# Side-chain swaps in a nanobody against a Devosiaceae transcriptional regulator

The target, a transcriptional regulator from Devosiaceae (possibly one domain of it): MTPDFTPPELDQLLHQPTRTRIVAYLAARQEASFSELKRVLQLSDGNLKSHLQKLENAAYLQSHQLGGDGRPQSIYRLSKKGHAALVDYVKQLQVLMPTADLASEQHLSRPLAPKPTN

The starting nanobody, numbered sequentially rather than by an antibody scheme: DVQLVESGGGLVQPGGSLRLSCAASGRTIIFDPNGWFRQAPGKAREFVVAILLGVTFKDAVSLEGRFTISRDNAKNTVYLQINSLRPEDTAVYYCASKSLKGSITVDEAEPYDYWGQGTLVTVSS

Predicted starting complex, target first:
């Protein structure tokens, strides 16, 4: 690579395993309650609450309170900003990783590679 | 050239286990959504399980935890562990991957860009 290439910088909010997983889950499920996120991610209440607050403060998430039952339940979803940030974050990860895989694959096999299909 | 190659299918007895493999080449797939689908004879293709960034997505009610997706990042490979096999699990199993897109839907077949040719799992009764 030439010296004028600058690698992409990773999103500091998303480059944390718990927050990555929260955002990935919401992107795939569209919305989830606090209880669902806690169950899926196997987190303590305090840990999950802390990460959700950081994401919400950055406007990556939106929340709504459900209903007047005894314990109000917060429902979370990605904002447009959060969705775009996840897409960009994954693109940045792919830029950083594929060089190692491609180099290793080329040395271990001399494939007569099939043509790509579009 | 992105290729997905499934392996590990075969004939098993009820109650047995299999591990299916999906080896990828031409692209690093471990940061993409990766899914397993199956199609039994005469049935529509159905979603089994997917993984995105360390989060697993499955039809929990219908599968009751018998299907587990995992990855080996160093091998660029995705696995499907199938336990407690039943005759109704007989199907062709497909692995699928999609490049990053604006919409990240993991449990529908149409958004997936890359598909393996499938591996047949037969559970004898």
């Amino acid at each position: 690579m030439t010296p004028d290439f600058t690698p992409p910088e990773l999103d500091q909010l998303l480059h944390q395993p718990t927050r990555t997983r929260i955002v990935a889950y919401l992107a795939a499920r569209q919305e989830a309650s606090f209880s669902e996120l806690k169950r899926v991610l196997q987190l303590s209440d305090g840990n999950l609450k802390s990460h959700l607050q950081k994401l919400e403060n950055a406007a990556y998430l939106q929340s709504h309170q459900l209903g007047g039952d005894g314990r109000p339940q917060s429902i979370y979803r990605l904002s447009k900003k959060g969705h775009a940030a996840l897409v960009d974050y994954v693109k940045q990860l792919q830029v950083l990783m594929p060089t190692a895989d491609l180099a290793s694959e080329q040395h271990l096999s001399r494939p007569l590679a099939p043509k790509p299909t579009n | 050239d992105v290729q997905l190659v499934e392996s590990g299918g075969g004939l098993v007895q009820p109650g047995g286990s299999l591990r299916l493999s999906c080896a990828a080449s031409g692209r690093t797939i471990i940061f993409d959504p990766n899914g397993w689908f199956r199609q039994a004879p005469g049935k529509a293709r159905e979603f089994v399980v997917a993984i995105l960034l360390g989060v697993t997505f499955k039809d929990a009610v219908s599968l009751e935890g018998r299907f587990t997706i995992s990855r080996d990042n160093a091998k660029n490979t995705v696995y499907l562990q199938i336990n407690s096999l039943r005759p109704e699990d007989t199907a062709v199993y497909y692995c699928a991957s999609k490049s990053l897109k604006g919409s990240i839907t993991v449990d529908e077949a149409e958004p997936y860009d890359y598909w393996g040719q499938g591996t047949l799992v037969t559970v004898s009764s």

All structures and binding effects described here were predicted by computation, and none is an experimental finding.

1. The first variant put glutamate in place of Thr28 in the nanobody's CDR1 and phenylalanine in place of Leu53 in CDR2. Predicted binding was greatly reduced from the start. Thr28 had only grazed target Gln94 and Pro98, whereas Leu53 had rested against target Thr20 and Ala24. The variant had no reliable pose. A ring may have been too bulky against that helix, but the two swaps could not be judged separately.

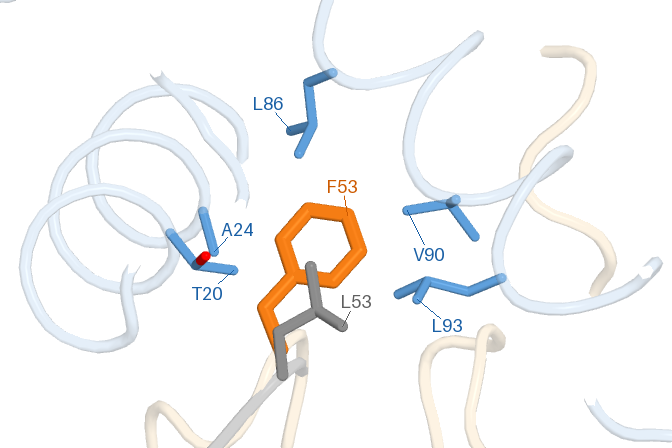
Phenylalanine (orange) in place of Leu53 (gray), overlaid on the earlier pose, with target Thr20, Ala24, Leu86, Val90 and Leu93 in blue. Dashes in these pictures mark polar contacts in a single prediction; the discussion ignores those that don't recur across predictions.

2. With proline in place of Gly102 in CDR3, the nanobody ranked worse than the start. The glycine had lightly touched target His83 and Val87, and the variant could not be placed with confidence. Proline restricts the backbone and lacks an amide hydrogen, either of which might have mattered here.

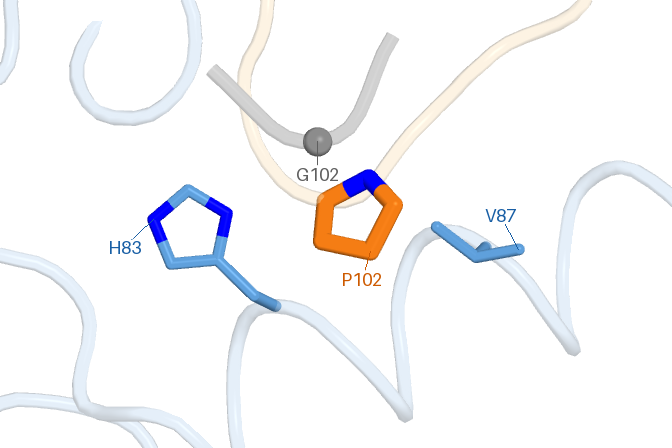
Proline in place of Gly102, with target His83 and Val87.

3. Leucine in place of Phe57 in CDR2 was predicted to be highly damaging. The ring had lain against target Tyr25, Ala28 and Arg29, and without it no dependable pose emerged. Leucine is also hydrophobic, so this patch probably called for the breadth of a flat aromatic face.

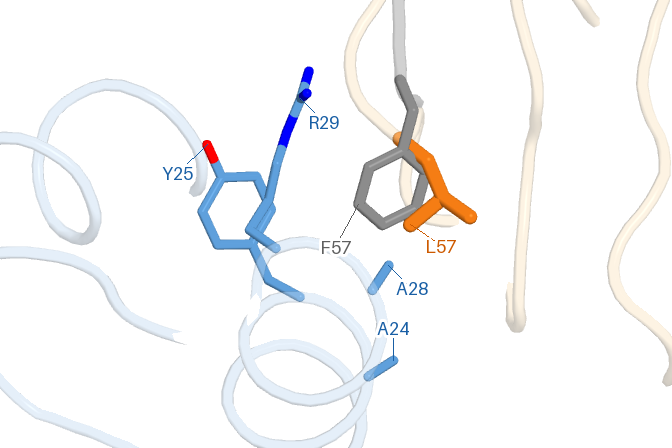
Leucine in place of Phe57, overlaid on the earlier pose, with target Tyr25, Ala28 and Arg29.

4. Arginine went in place of both Gly26 in CDR1 and Lys58 in CDR2, and the variant was predicted to bind worse. Position 26 had no lasting contact before or after. At 58, a light touch on target Arg29 became a backbone hydrogen bond, and the pose shifted. These contacts did not explain the decline.

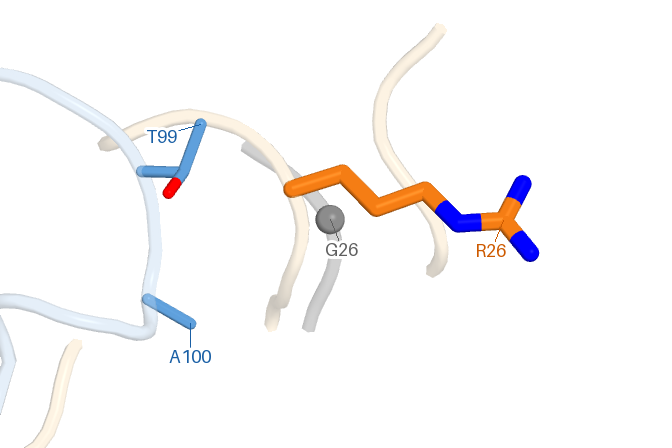
Arginine in place of Gly26, with target Thr99 and Ala100.

5. Serine in place of Asp32 in CDR1, together with arginine in place of Leu53, ranked far worse. Asp32 had hydrogen-bonded to target Gln94, and Leu53 had covered target Thr20 and Ala24. No trustworthy pose remained. Serine may have been too short to reach its partner, or arginine's charge ill suited to a largely nonpolar patch.

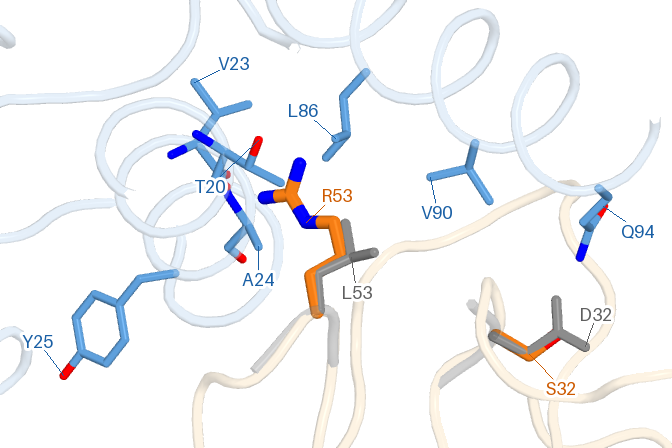
Arginine in place of Leu53 and serine in place of Asp32, overlaid on the earlier pose, with target Thr20, Ala24 and Gln94.

6. This variant carried histidine in place of Arg27 in CDR1 and phenylalanine in place of Leu100 in CDR3. It was predicted to bind much worse. Arg27 had merely brushed target Gln94, while Leu100 had leaned on target Val87, Val90 and Lys91. Crowding by the ring was a plausible cause, though with two swaps and an uncertain pose it remained a guess.

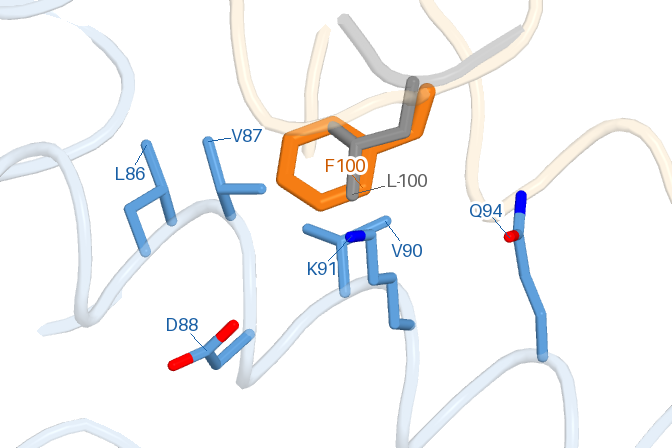
Phenylalanine in place of Leu100, overlaid on the earlier pose, with target Val87, Val90 and Lys91.

7. Isoleucine in place of Phe57 sharply reduced predicted binding. As with leucine, the nanobody had no convincing pose once the ring against target Tyr25, Ala28 and Arg29 was gone. The same result from two differently branched aliphatic residues strengthened the case for an aromatic one.

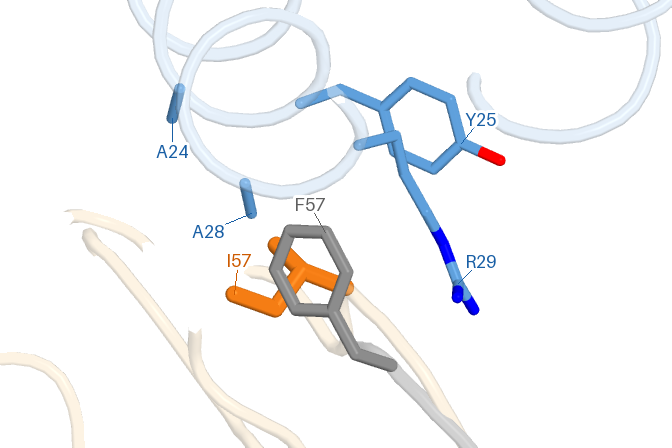
Isoleucine in place of Phe57, overlaid on the earlier pose, with target Tyr25, Ala28 and Arg29.

8. Valine in place of Leu100 improved predicted binding, and this variant replaced the start as the running best. Valine kept the packing against target Val87 and Val90 but gave up Lys91. Elsewhere, nanobody Thr28 gained a hydrogen bond to the backbone of target Thr99. A compact side chain may have let the nanobody settle more comfortably against the helix, which would also fit the phenylalanine result in variant 6.

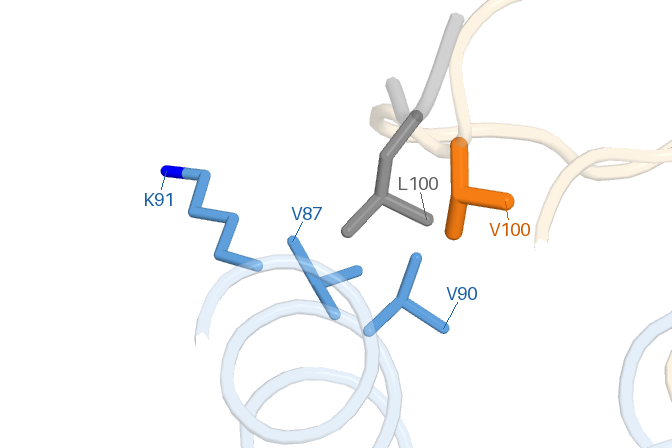
Valine in place of Leu100, with target Val87, Val90 and Lys91.

9. Serine in place of Ile29 in CDR1 ranked far worse than the new running best. The isoleucine had made no persistent target contact, yet the variant lacked a reliable pose, so the contacts offered no explanation. Its hydrophobic side chain may have supported the loop carrying nanobody Phe31 and Asp32.

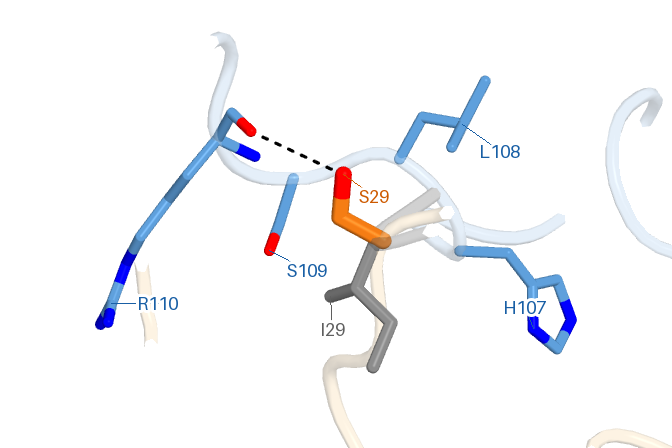
Serine in place of Ile29, with target His107, Leu108, Ser109 and Arg110.

10. Serine in place of Asp32 was paired with tyrosine in place of Gly102, a combination predicted to be severely damaging. Position 32 went from a hydrogen bond with target Gln94 to a faint touch, and position 102 lost the backbone hydrogen bond that glycine made to target His83 in the running best. The pose moved, and bonds from nanobody Arg27 to target Gln94 and from nanobody Thr28 to the target Thr99 backbone also disappeared. These polar losses probably contributed, but neither swap could be singled out.

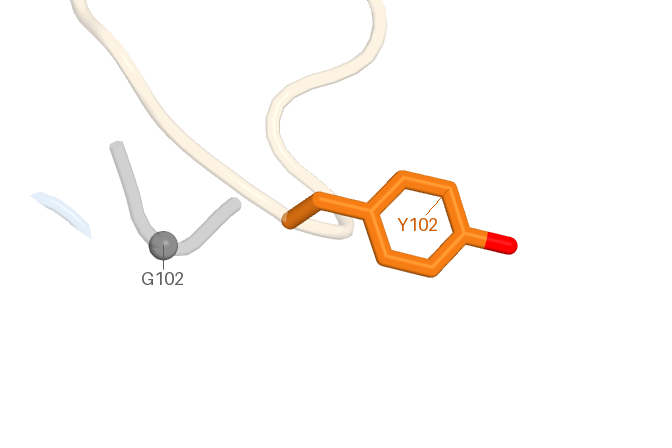
Tyrosine in place of Gly102, with the earlier nanobody overlaid on the new pose and no target residue near enough to draw.

11. Phenylalanine in place of Leu52 in CDR2 was predicted to be advantageous, and it joined Val100 in the running best. Leucine had packed only against target Ala24, whereas the ring also reached target Leu86 and Val90. The pose adjusted, and nanobody Thr28 traded its bond to the target Thr99 backbone for another hydrogen bond with that residue. The gain most likely came from filling a hydrophobic space between two target helices.

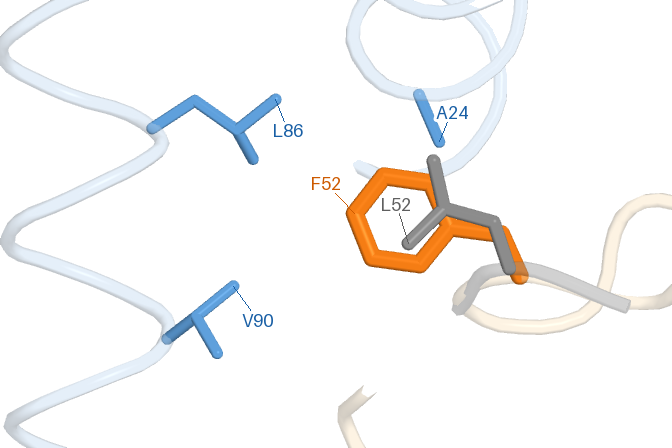
Phenylalanine in place of Leu52, with target Ala24, Leu86 and Val90.

12. Proline in place of Gly102, now alongside Phe52 and Val100, reduced predicted binding. The backbone hydrogen bond to target His83 vanished, and nanobody Thr28 lost its bonds to target Gln94 and Thr99. Taken with variants 2 and 10, this suggested that CDR3 relied on glycine's small size or flexibility to approach the target.

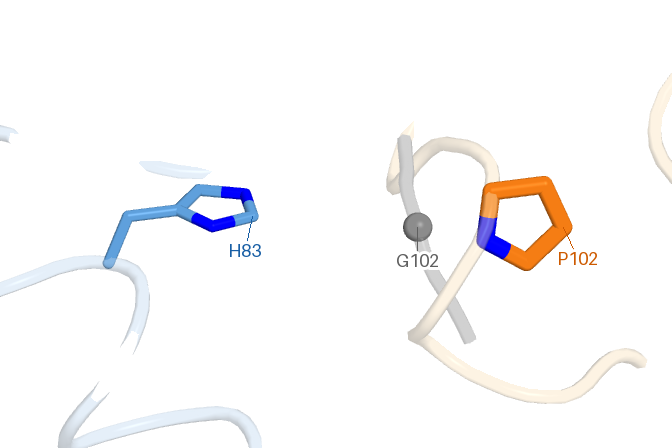
Proline in place of Gly102, with target His83.

13. With isoleucine in place of Leu53, the variant was predicted to bind far worse. Isoleucine still met target Thr20 but no longer packed against target Ala24. In the shifted pose, nanobody Val55 came away from target Leu41, and nanobody Ile104 from target Ala27. Because the two residues are isomers, shape was the likely cause, with a branch next to the backbone perhaps unseating the surrounding contacts.

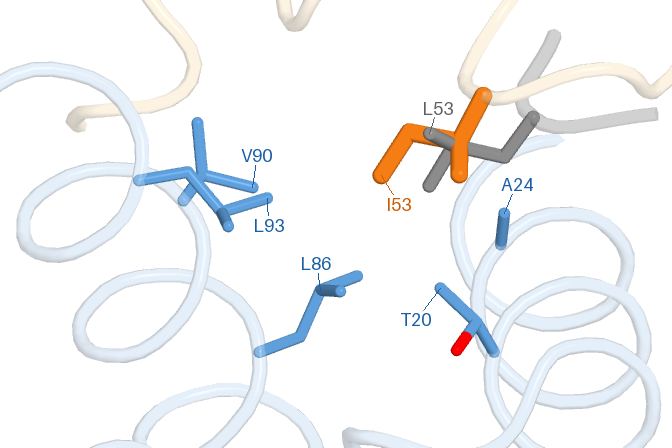
Isoleucine in place of Leu53, with target Thr20, Ala24, Leu86, Val90 and Leu93.

14. Proline in place of Ala109 in CDR3 left predicted binding essentially unchanged, and the swap was not carried forward. Neither residue made steady contact with the target, which may be why proline was tolerated here and not at 102.

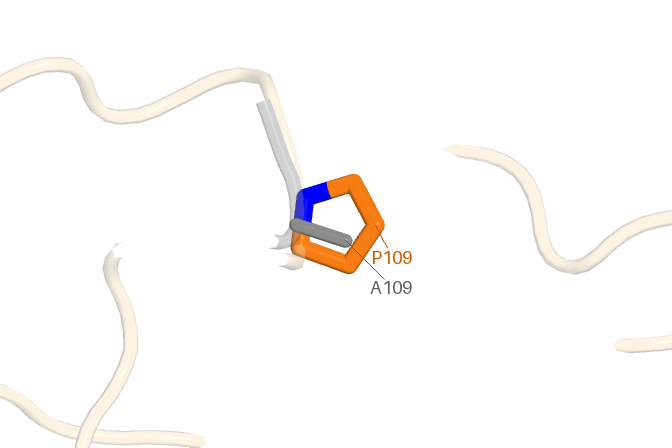
Proline in place of Ala109, with no target residue near enough to draw.

15. Two CDR1 swaps, glutamate in place of Gly26 and tyrosine in place of Phe31, together ranked worse. Glutamate only skimmed target Ser104 and Glu105, and tyrosine kept the ring's contacts with target Leu93, Gln94 and Met97. The pose changed, and nanobody Thr28 lost its hydrogen bond to target Thr99. The cost could have come from a hydroxyl in a mostly nonpolar patch or from losing the glycine, which variant 4 had also replaced.

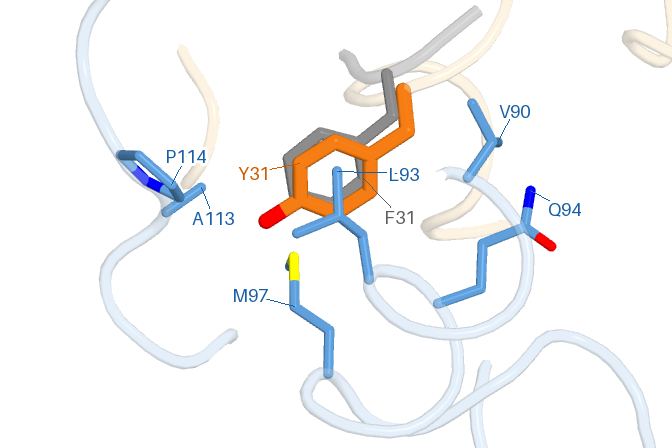
Tyrosine in place of Phe31, with target Leu93, Gln94 and Met97.

16. Two CDR3 swaps, glutamate in place of Ser99 and arginine in place of Lys101, together ranked better, and both entered the running best. Position 99 had no regular target contact either way, and arginine only grazed target Val87, where lysine had grazed both His83 and Val87. The pose shifted, and nanobody Ile104 gained packing against target Ala28. The benefit was perhaps indirect, through the seating of the loop, and could not be assigned to either swap.

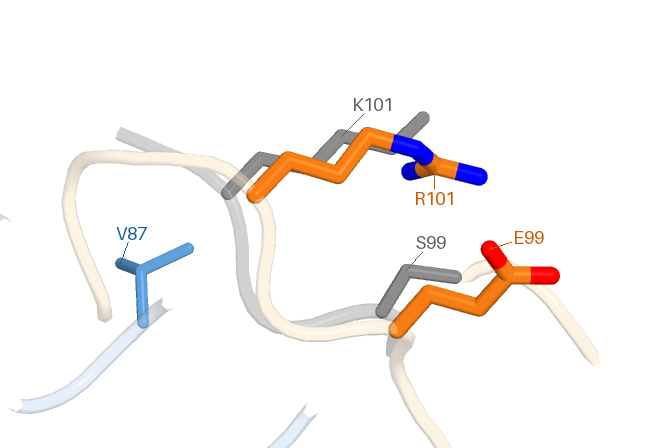
Arginine in place of Lys101 and glutamate in place of Ser99, with target Val87.

Variant 16 was the best design overall: DVQLVESGGGLVQPGGSLRLSCAASGRTIIFDPNGWFRQAPGKAREFVVAIFLGVTFKDAVSLEGRFTISRDNAKNTVYLQINSLRPEDTAVYYCASKEVRGSITVDEAEPYDYWGQGTLVTVSS

It carried Phe52, Glu99, Val100 and Arg101, had a confidently modelled interface, and was predicted to bind far better than the start.

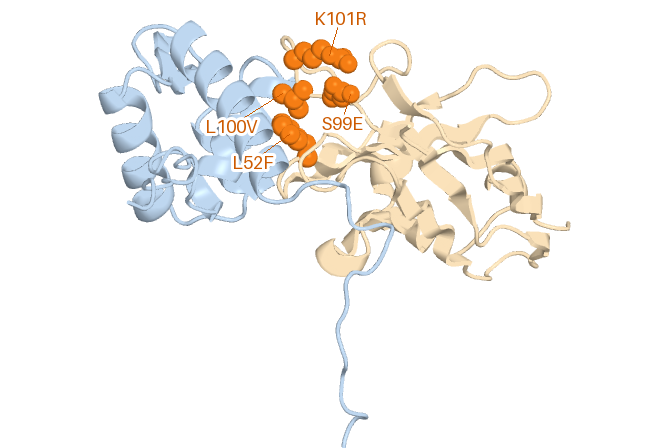
The final complex, with the target in pale blue, the nanobody in pale orange and the side chains that differ from the start as orange spheres.

Against this target, the predictions favored closely fitted hydrophobic side chains across two helices. In CDR2, that meant phenylalanine at 52 to span target Ala24, Leu86 and Val90, leucine at 53 against target Thr20 and Ala24, and an aromatic ring at 57 against target Tyr25, Ala28 and Arg29. In CDR3, a compact valine at 100 suited target Val87 and Val90. Nanobody Phe31, Val55, Ile104 and Val106 completed the packing, although none was varied alone.

Polar contacts accompanied this core in the final model. Nanobody Asp32 and the backbone of Thr28 bonded to target Gln94, the backbone of nanobody Gly102 bonded to target His83, and nanobody Asp107 formed a salt bridge with target Arg29.

On the nanobody, the predictions also favored keeping Ile29 and Gly102 and taking Glu99 and Arg101 as a pair. They argued against leucine or isoleucine at 57, isoleucine at 53, serine at 29 and proline at 102. Phenylalanine or arginine at 53, phenylalanine at 100, serine at 32 and replacements for Gly26 also looked unfavorable, but only on the weaker evidence of paired swaps.